Mutating a minibinder against an HNH endonuclease

The binder covered a mostly polar surface of an HNH endonuclease, made up of helical segments, a short stretch of strand and the adjoining loops. All structures and binding effects described here were computed, and none were measured.

Target sequence: MRPISKGPIPTDTSGNEINFHKYQDARGKLIERLGEICSYCEMHLDSSLAVEHVIPKKPESSGETIQERELDWHNFLLACPNCNSTKGNKDVVPDDYFWPDKDNTFRAFNYSEGGIITPSTELSAELQGKANATIELTGLDKRPL

Starting binder, 63 residues: NLLLEIETDIFSDIIENYSDEEIKKFIEIYHGPEYVMAWVDAARRTGDKEVVHKIVDFQNDLY

A model of the two together, with the target as the first chain:
């Protein structure tokens, strides 16, 4: 998981911040800034990336869409269908995980031969627990076929 | 994987023959790690990137 920067809220040609009416409208800007690459597994996918909600917009605890999560640029990443569906609508406490747009995720994980991802051994035991929680949330330890 | 190919064939037929509202209902029933990529692969068979975006967004509407 590499560190990424999606930048500030996009602006229109007049310099006004864009208000998204649908989360899908953010996909073009996310692709422009991040490339067609999953923010979690780094898989390059043509046309198959979702506008991922870091904190789920329809969390399993409520079952209803939370509009402030649905349309907030700060809550958007790009994710492949596998990472997005594995994370699903699980309730997320952001401080329990590492995030590629907020944290130095390059130092949080170790990539071994065969694409196996594990917590970095350079981390404290507490931070290795946080890295492991991130792997489990997104399913990064599951090999793509 | 033969099971994945069968699922992809079924989902391809659903995409071609049902309305968007009916497709959403099928996705709500057939969702999770075992189905998510079969839906995407079925959408890719149409050759239309907008259909792929639509199916991905129908899945993402659940989260």
């Amino acid at each position: 998981m590499r560190p990424i920067s999606k930048g500030p809220i996009p602006t229109d040609t007049s310099g006004n911040e864009i208000n998204f009416h649908k989360y899908q409208d953010a996909r073009g800007k996310l692709i422009e800034r991040l490339g067609e690459i999953c923010s979690y597994c780094e898989m390059h996918l043509d046309s198959s990336l979702a506008v991922e909600h870091v904190i789920p917009k329809k969390p399993e605890s409520s079952g209803e869409t939370i509009q402030e999560r649905e349309l907030d640029w700060h809550n958007f990443l790009l994710a492949c269908p596998n990472c997005n569906s594995t994370k699903g609508n699980k309730d997320v406490v952001p401080d329990d995980y590492f995030w590629p747009d907020k944290d130095n995720t390059f130092r949080a994980f170790n990539y071994s031969e065969g694409g196996i991802i594990t917590p970095s051994t350079e981390l404290s035991a507490e931070l290795q627990g946080k890295a492991n929680a991130t792997i489990e949330l997104t399913g990064l330890d599951k090999r793509p076929l | 994987n033969l099971l994945l190919e069968i699922e992809t064939d079924i989902f391809s037929d659903i995409i071609e023959n049902y309305s968007d509202e009916e497709i959403k209902k099928f996705i709500e029933i057939y969702h999770g790690p075992e189905y998510v990529m079969a839906w995407v692969d079925a959408a890719r068979r149409t050759g239309d990137k907008e259909v792929v975006h639509k199916i991905v967004d129908f899945q993402n509407d659940l989260y």

In the starting model, binder helix 3 lay against target P81, N82 and S85 and reached the loop bearing D46, S47 and S48. Helix 4 ran from that loop past target Y23, Q24, R27 and A50, and the binder ended beside target K57 and K58. Each design was built on the best so far, called the working design.

The first design carried Y63E. The binder's terminal tyrosine had rested against target N84, S85 and G88, with backbone hydrogen bonds to K57 and K58. The mutation was predicted to be very damaging. Glutamate bonded to the target N89 backbone but lost N84, S85 and K57, suggesting that a carboxylate was a poor substitute for the ring's packing.

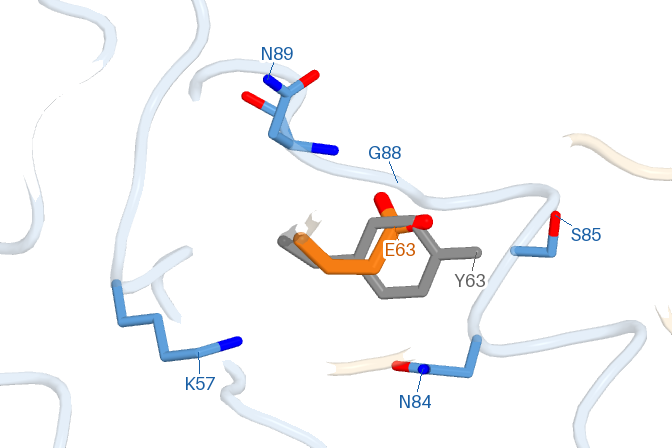
Y63E beside target K57, N84, S85, G88 and N89, with the old side chain gray, the new one orange and target residues blue. In every panel, a dashed line is a polar contact in that particular model; the text goes by what most predictions agree on, which may be fewer bonds.

Next came M37A with N60K. In helix 3, M37 had touched target P81 and N82; in helix 4, N60 had touched target Y23 and A50 and hydrogen-bonded to N84, K57 and the V51 backbone. The pair was predicted to be severely damaging. Alanine made no lasting contact, while lysine exchanged the V51 and N84 bonds for target E52 and H53 and sat near the like charge of K57. Either mutation could have been responsible.

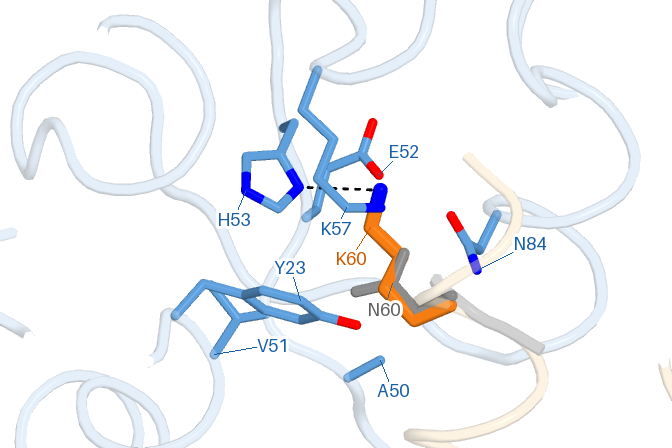
N60K among target Y23, V51, E52, H53, K57 and N84.

V56F and Y63I replaced a helix 4 valine lying on target S48 and A50, and the tyrosine on N84, S85 and G88. Heavy damage was predicted. Phenylalanine additionally reached target L49 and P81, while isoleucine lost both terminal backbone bonds. The larger ring may have displaced the helix, or the branched isoleucine may have disturbed the terminus.

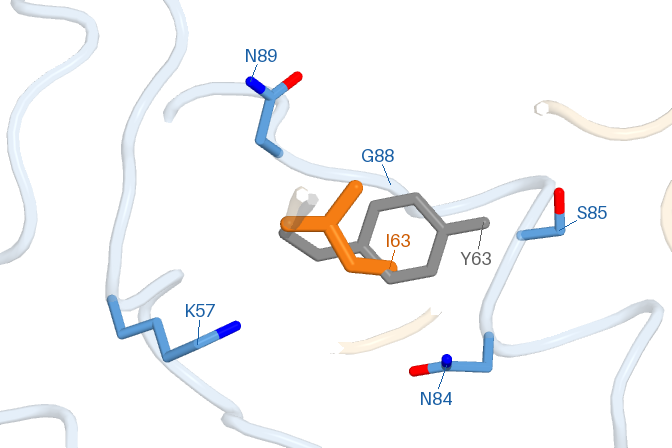
Y63I with target K57, N84, S85, G88 and N89.

N60S was paired with L62I in helix 4. The asparagine had bridged target V51 and N84, whereas the leucine only grazed K58 and N89. This design was predicted to be damaging. Isoleucine stayed peripheral, and serine lost both bridging bonds, probably because it was too short, though its effect was not isolated.

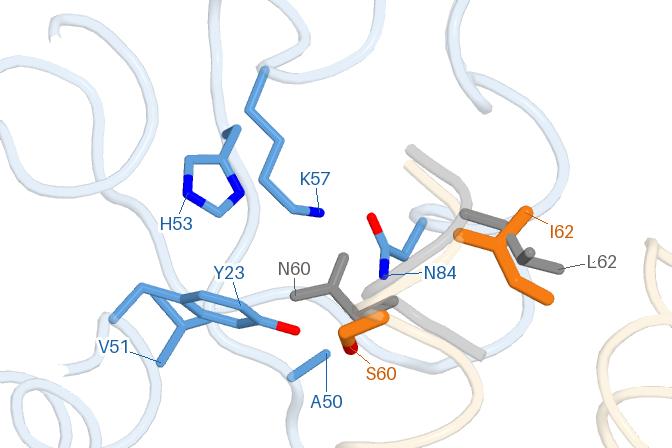
N60S and L62I with target Y23, A50, V51, K57 and N84.

V36L lengthened a helix 3 side chain seated on target P81 and S85. It was predicted to be strongly damaging. Leucine reached target N82, but binder M37 lost that contact and Y63 lost its bond to target K57. The site seemed to have little room for more than valine.

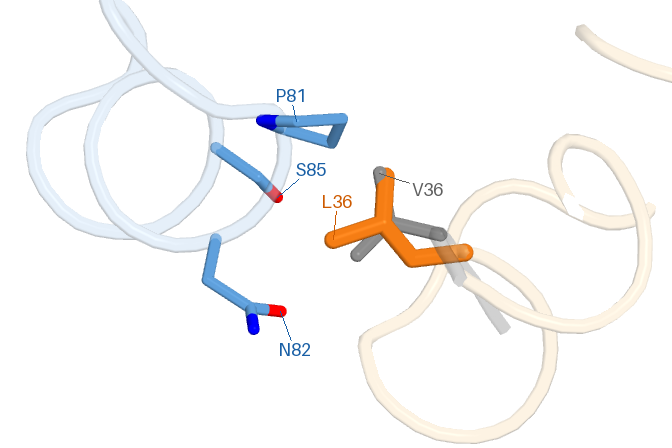
V36L against target P81, N82 and S85.

H53N changed a helix 4 histidine lying against target R27 and S47. It was predicted to be tolerated, with no clear gain, so the starting sequence remained the working design. Asparagine kept only R27, suggesting that the histidine's packing on S47 contributed little.

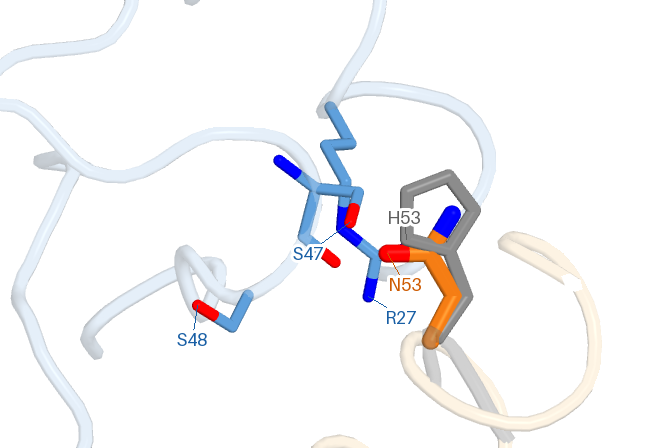
H53N near target R27, S47 and S48.

P33D and M37E followed. The binder's loop proline had no stable target contact, and the methionine lay on target P81 and N82. The pair was predicted to be advantageous, and both entered the working design. Aspartate formed several hydrogen bonds with target S85 and T86, whose hydroxyls suit a carboxylate, while glutamate only brushed N82. The new bonds offered a plausible explanation, but neither mutation was tried alone.

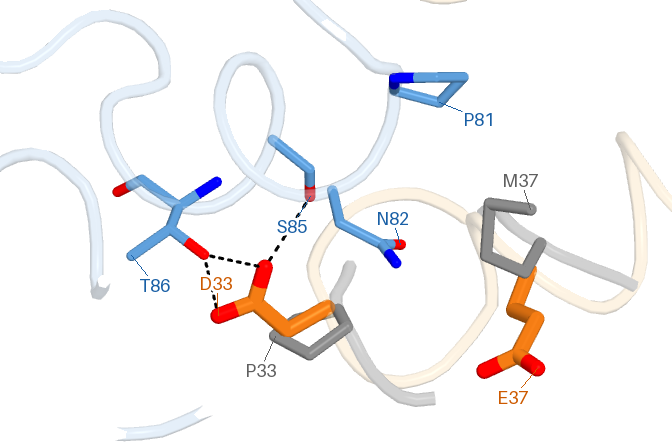
P33D and M37E with target P81, N82, S85 and T86.

D13E, in helix 1 and without steady target contact, was combined with R44Y in helix 3, where arginine had bonded to target S48 and the D46 backbone. The prediction was advantageous, and both were carried forward. E13 remained out of contact. Tyrosine bonded to target D46 and S48 and lay against S47 and S48, although binder K49 lost its salt bridge to D46. A ring offering both packing and a hydroxyl may have suited this loop, though a contribution from D13E could not be excluded.

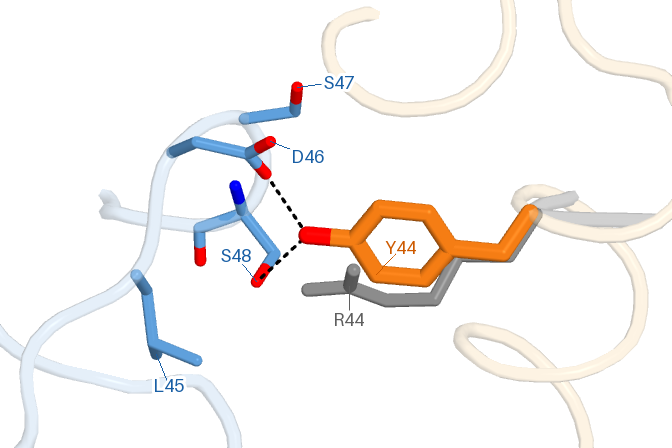
R44Y beside target L45, D46, S47 and S48.

E37L and V56D altered the binder's contacts with target N82 and with S48 and A50, respectively. They were predicted to be very damaging. The binder could not be placed reliably, so no contacts could explain the result. Burying a charge where valine had packed was one possible cause.

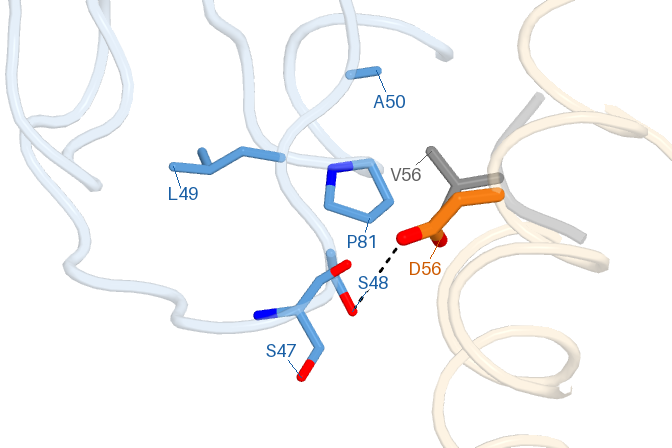
V56D with target S47, S48, L49, A50 and P81.

H53T replaced the histidine, which in the working design touched target R27 and S47 and bonded to the S47 backbone. Predicted to be advantageous, it joined the working design. Threonine kept the backbone bond and left R27; the salt bridge from binder K49 to target D46 returned, while Y44 shed some loop contacts. A compact hydrogen-bonding group may have let its neighbours settle better.

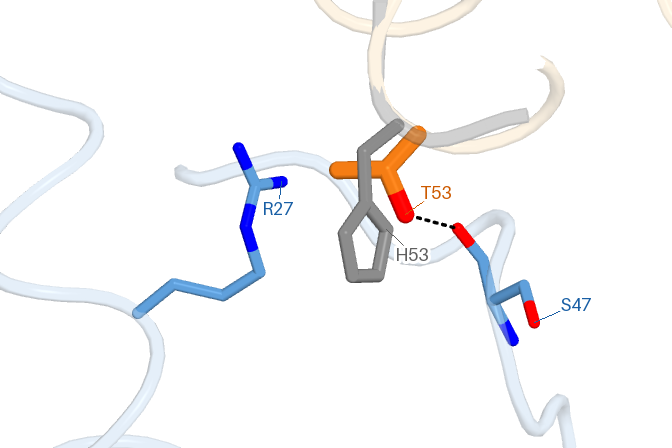
H53T with target R27 and S47.

V52A trimmed a helix 4 residue resting on target S47 and S48. The mutation was predicted to be damaging. Alanine scarcely reached S47, and binder Y44 lost its D46 bond and S48 packing, so valine probably supported the tyrosine as well as covering the loop.

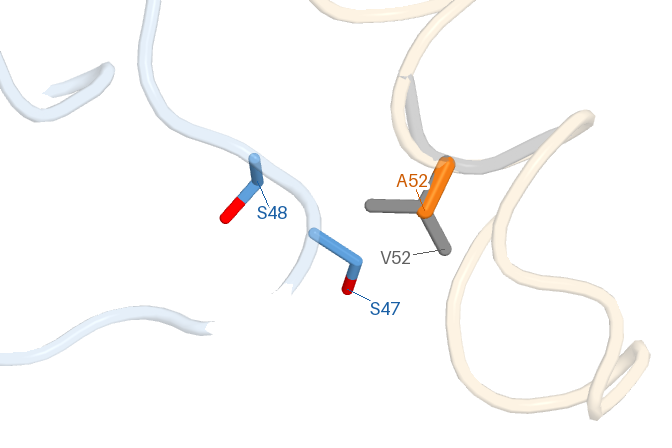
V52A facing target S47 and S48.

D57E and D61E lengthened two helix 4 acids. Both had hydrogen-bonded to target Y23, and D57 also touched Q24 and formed a salt bridge with R27. The predicted damage was large. E57 bonded to Y23 and Q24 but lost R27, and E61 made only glancing contacts. Keeping the charges was evidently not enough when their reach changed.

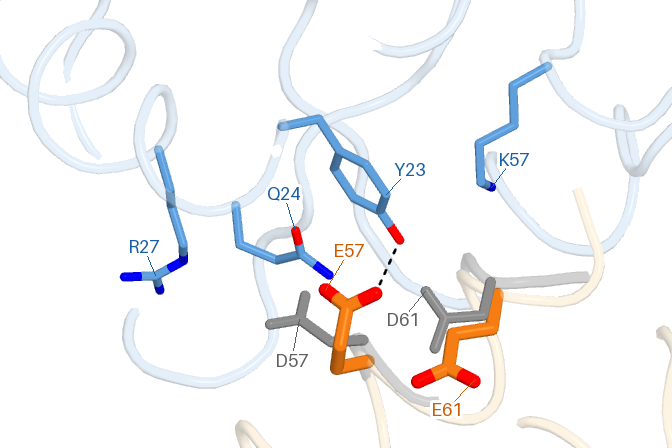
D57E and D61E near target Y23, Q24, R27 and K57.

K49I replaced the helix 4 lysine that paired with target D46 and leaned on S47. It was predicted to be damaging. Isoleucine retained S47, but the salt bridge and binder Y44's bond to D46 both disappeared, pointing to a need for polar partners around that acid.

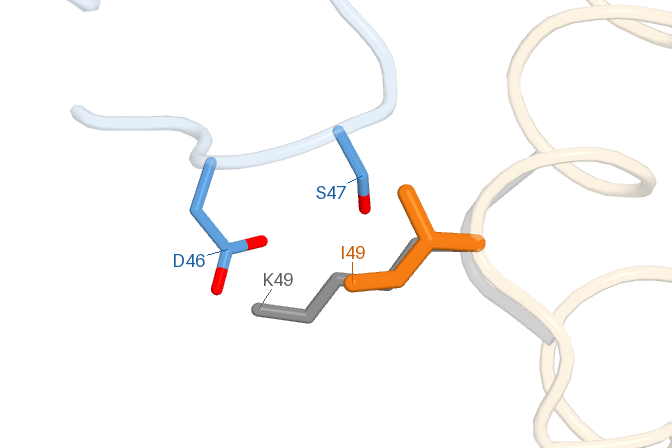
K49I beside target D46 and S47.

V36Q was combined with D57E, changing the valine on target P81 and S85 and the aspartate paired with R27. The combination was predicted to be highly damaging. Glutamine added a bond to target N82, but binder D33 lost some of its hold on S85 and T86, and E57 lacked the salt bridge. The glutamine's share of the damage could not be separated.

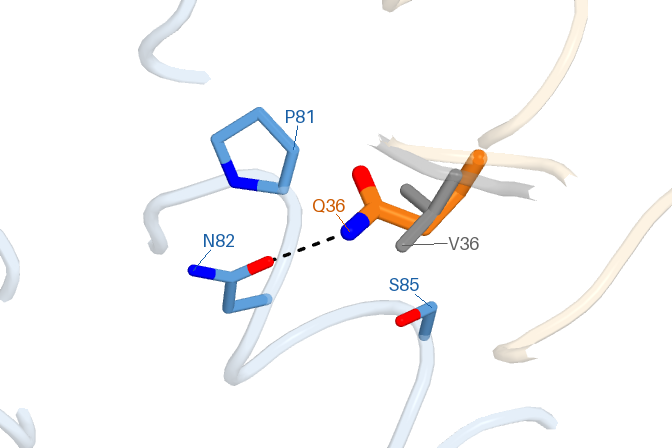
V36Q with target P81, N82 and S85.

Y44W and L62Y enlarged the tyrosine bonded to target D46 and S48 and the leucine skimming K58 and N89. This design was predicted to be damaging. Y62 remained marginal, and tryptophan touched only S47. Loss of the Y44 hydroxyl seemed the likelier cause, although the mutations were only tried together.

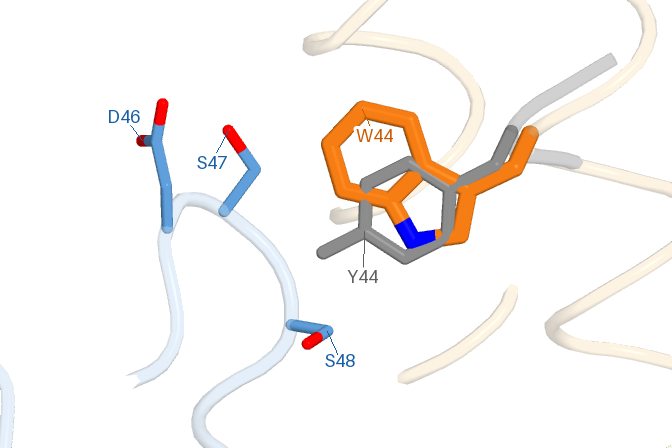
Y44W against target D46, S47 and S48.

D57E was then made alone, at the aspartate contacting target Y23, Q24 and R27. It was predicted to be very damaging. Glutamate kept Y23 and Q24 but lost R27, as in both earlier designs containing it. The extra methylene probably misplaced the carboxylate, which could have sufficed to explain those outcomes too.

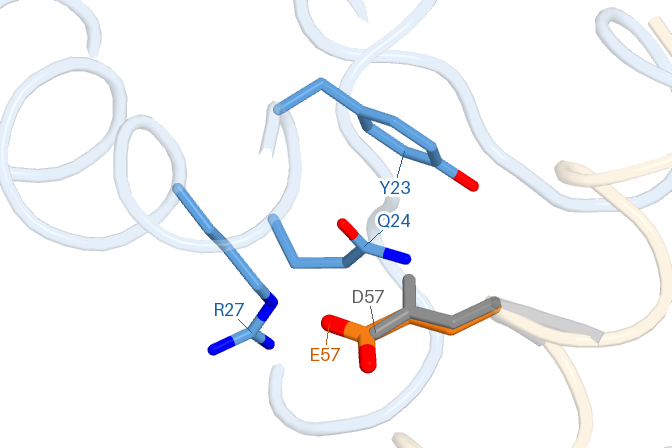
D57E with target Y23, Q24 and R27.

T53N replaced the threonine bonded to the target S47 backbone. The predicted effect was damaging. Asparagine touched R27 instead, and binder Y44 traded its bond with target D46 for one with S47. This agreed with asparagine having only matched histidine, and suggested that threonine fitted the loop better than either.

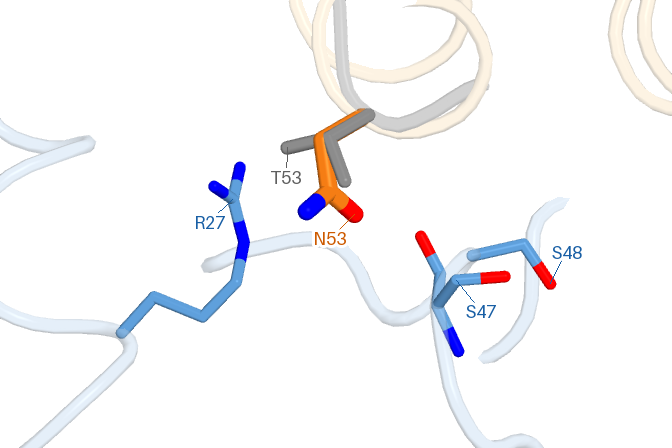
T53N near target R27, S47 and S48.

Y63L replaced the terminal ring lying on target N84, S85 and G88. It was predicted to be tolerated, with essentially no change, and was not kept. Leucine held N84, G88 and the backbone bonds to both K57 and K58. Glutamate and isoleucine had not preserved that set, so it may have mattered more than aromaticity.

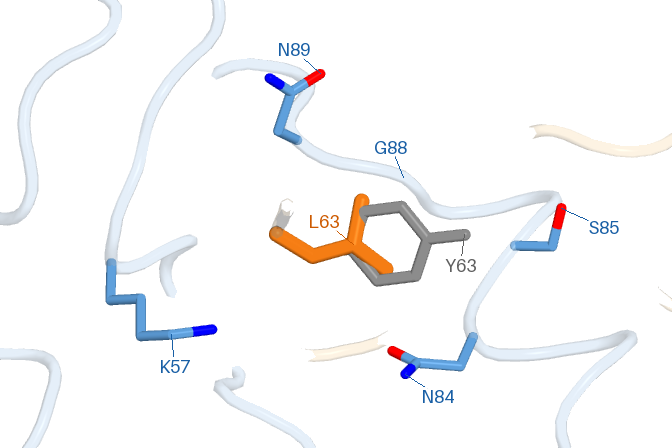
Y63L beside target K57, N84, S85, G88 and N89.

The best design overall carried D13E, P33D, M37E, R44Y and H53T. Together these were predicted to be highly advantageous over the start, and the interface was modelled with confidence.

Final binder: NLLLEIETDIFSEIIENYSDEEIKKFIEIYHGDEYVEAWVDAAYRTGDKEVVTKIVDFQNDLY

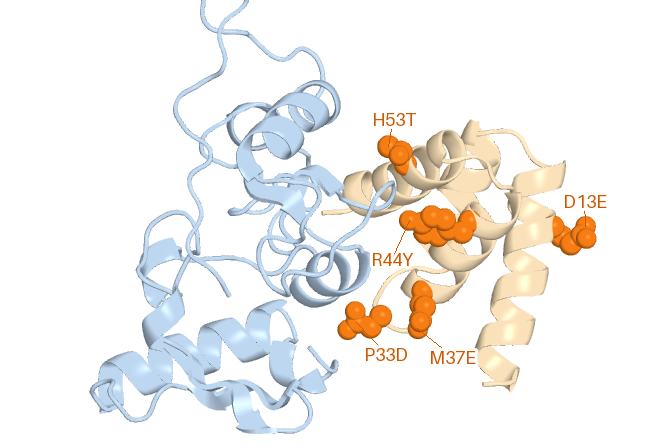
The final complex, with the target pale blue, the binder pale orange and side chains that differ from the start as orange spheres.

The predictions favored compact hydrophobic side chains surrounded by closely fitted polar ones. Binder V36 and V40 covered target P81, while V52 and V56 covered S47, S48 and A50. At the target's D46 to S48 loop, they favored a hydroxyl-bearing ring at binder position 44, a positive charge at 49 and threonine at 53. Elsewhere they favored a short acid at 57 for target R27, asparagine at 60 for V51 and N84, and tyrosine or leucine at 63 with its backbone bonds intact. Aspartates at 33, for target S85 and T86, and at 61, for Y23, completed the interface, though the evidence at 33, 44, 56, 60 and 61 came from paired mutations, and 40 was never varied. The predictions argued against enlarging 36 or 57, shrinking 52, removing the charge at 49 or adding an acid at 63, and less directly against bulk or charge at 56.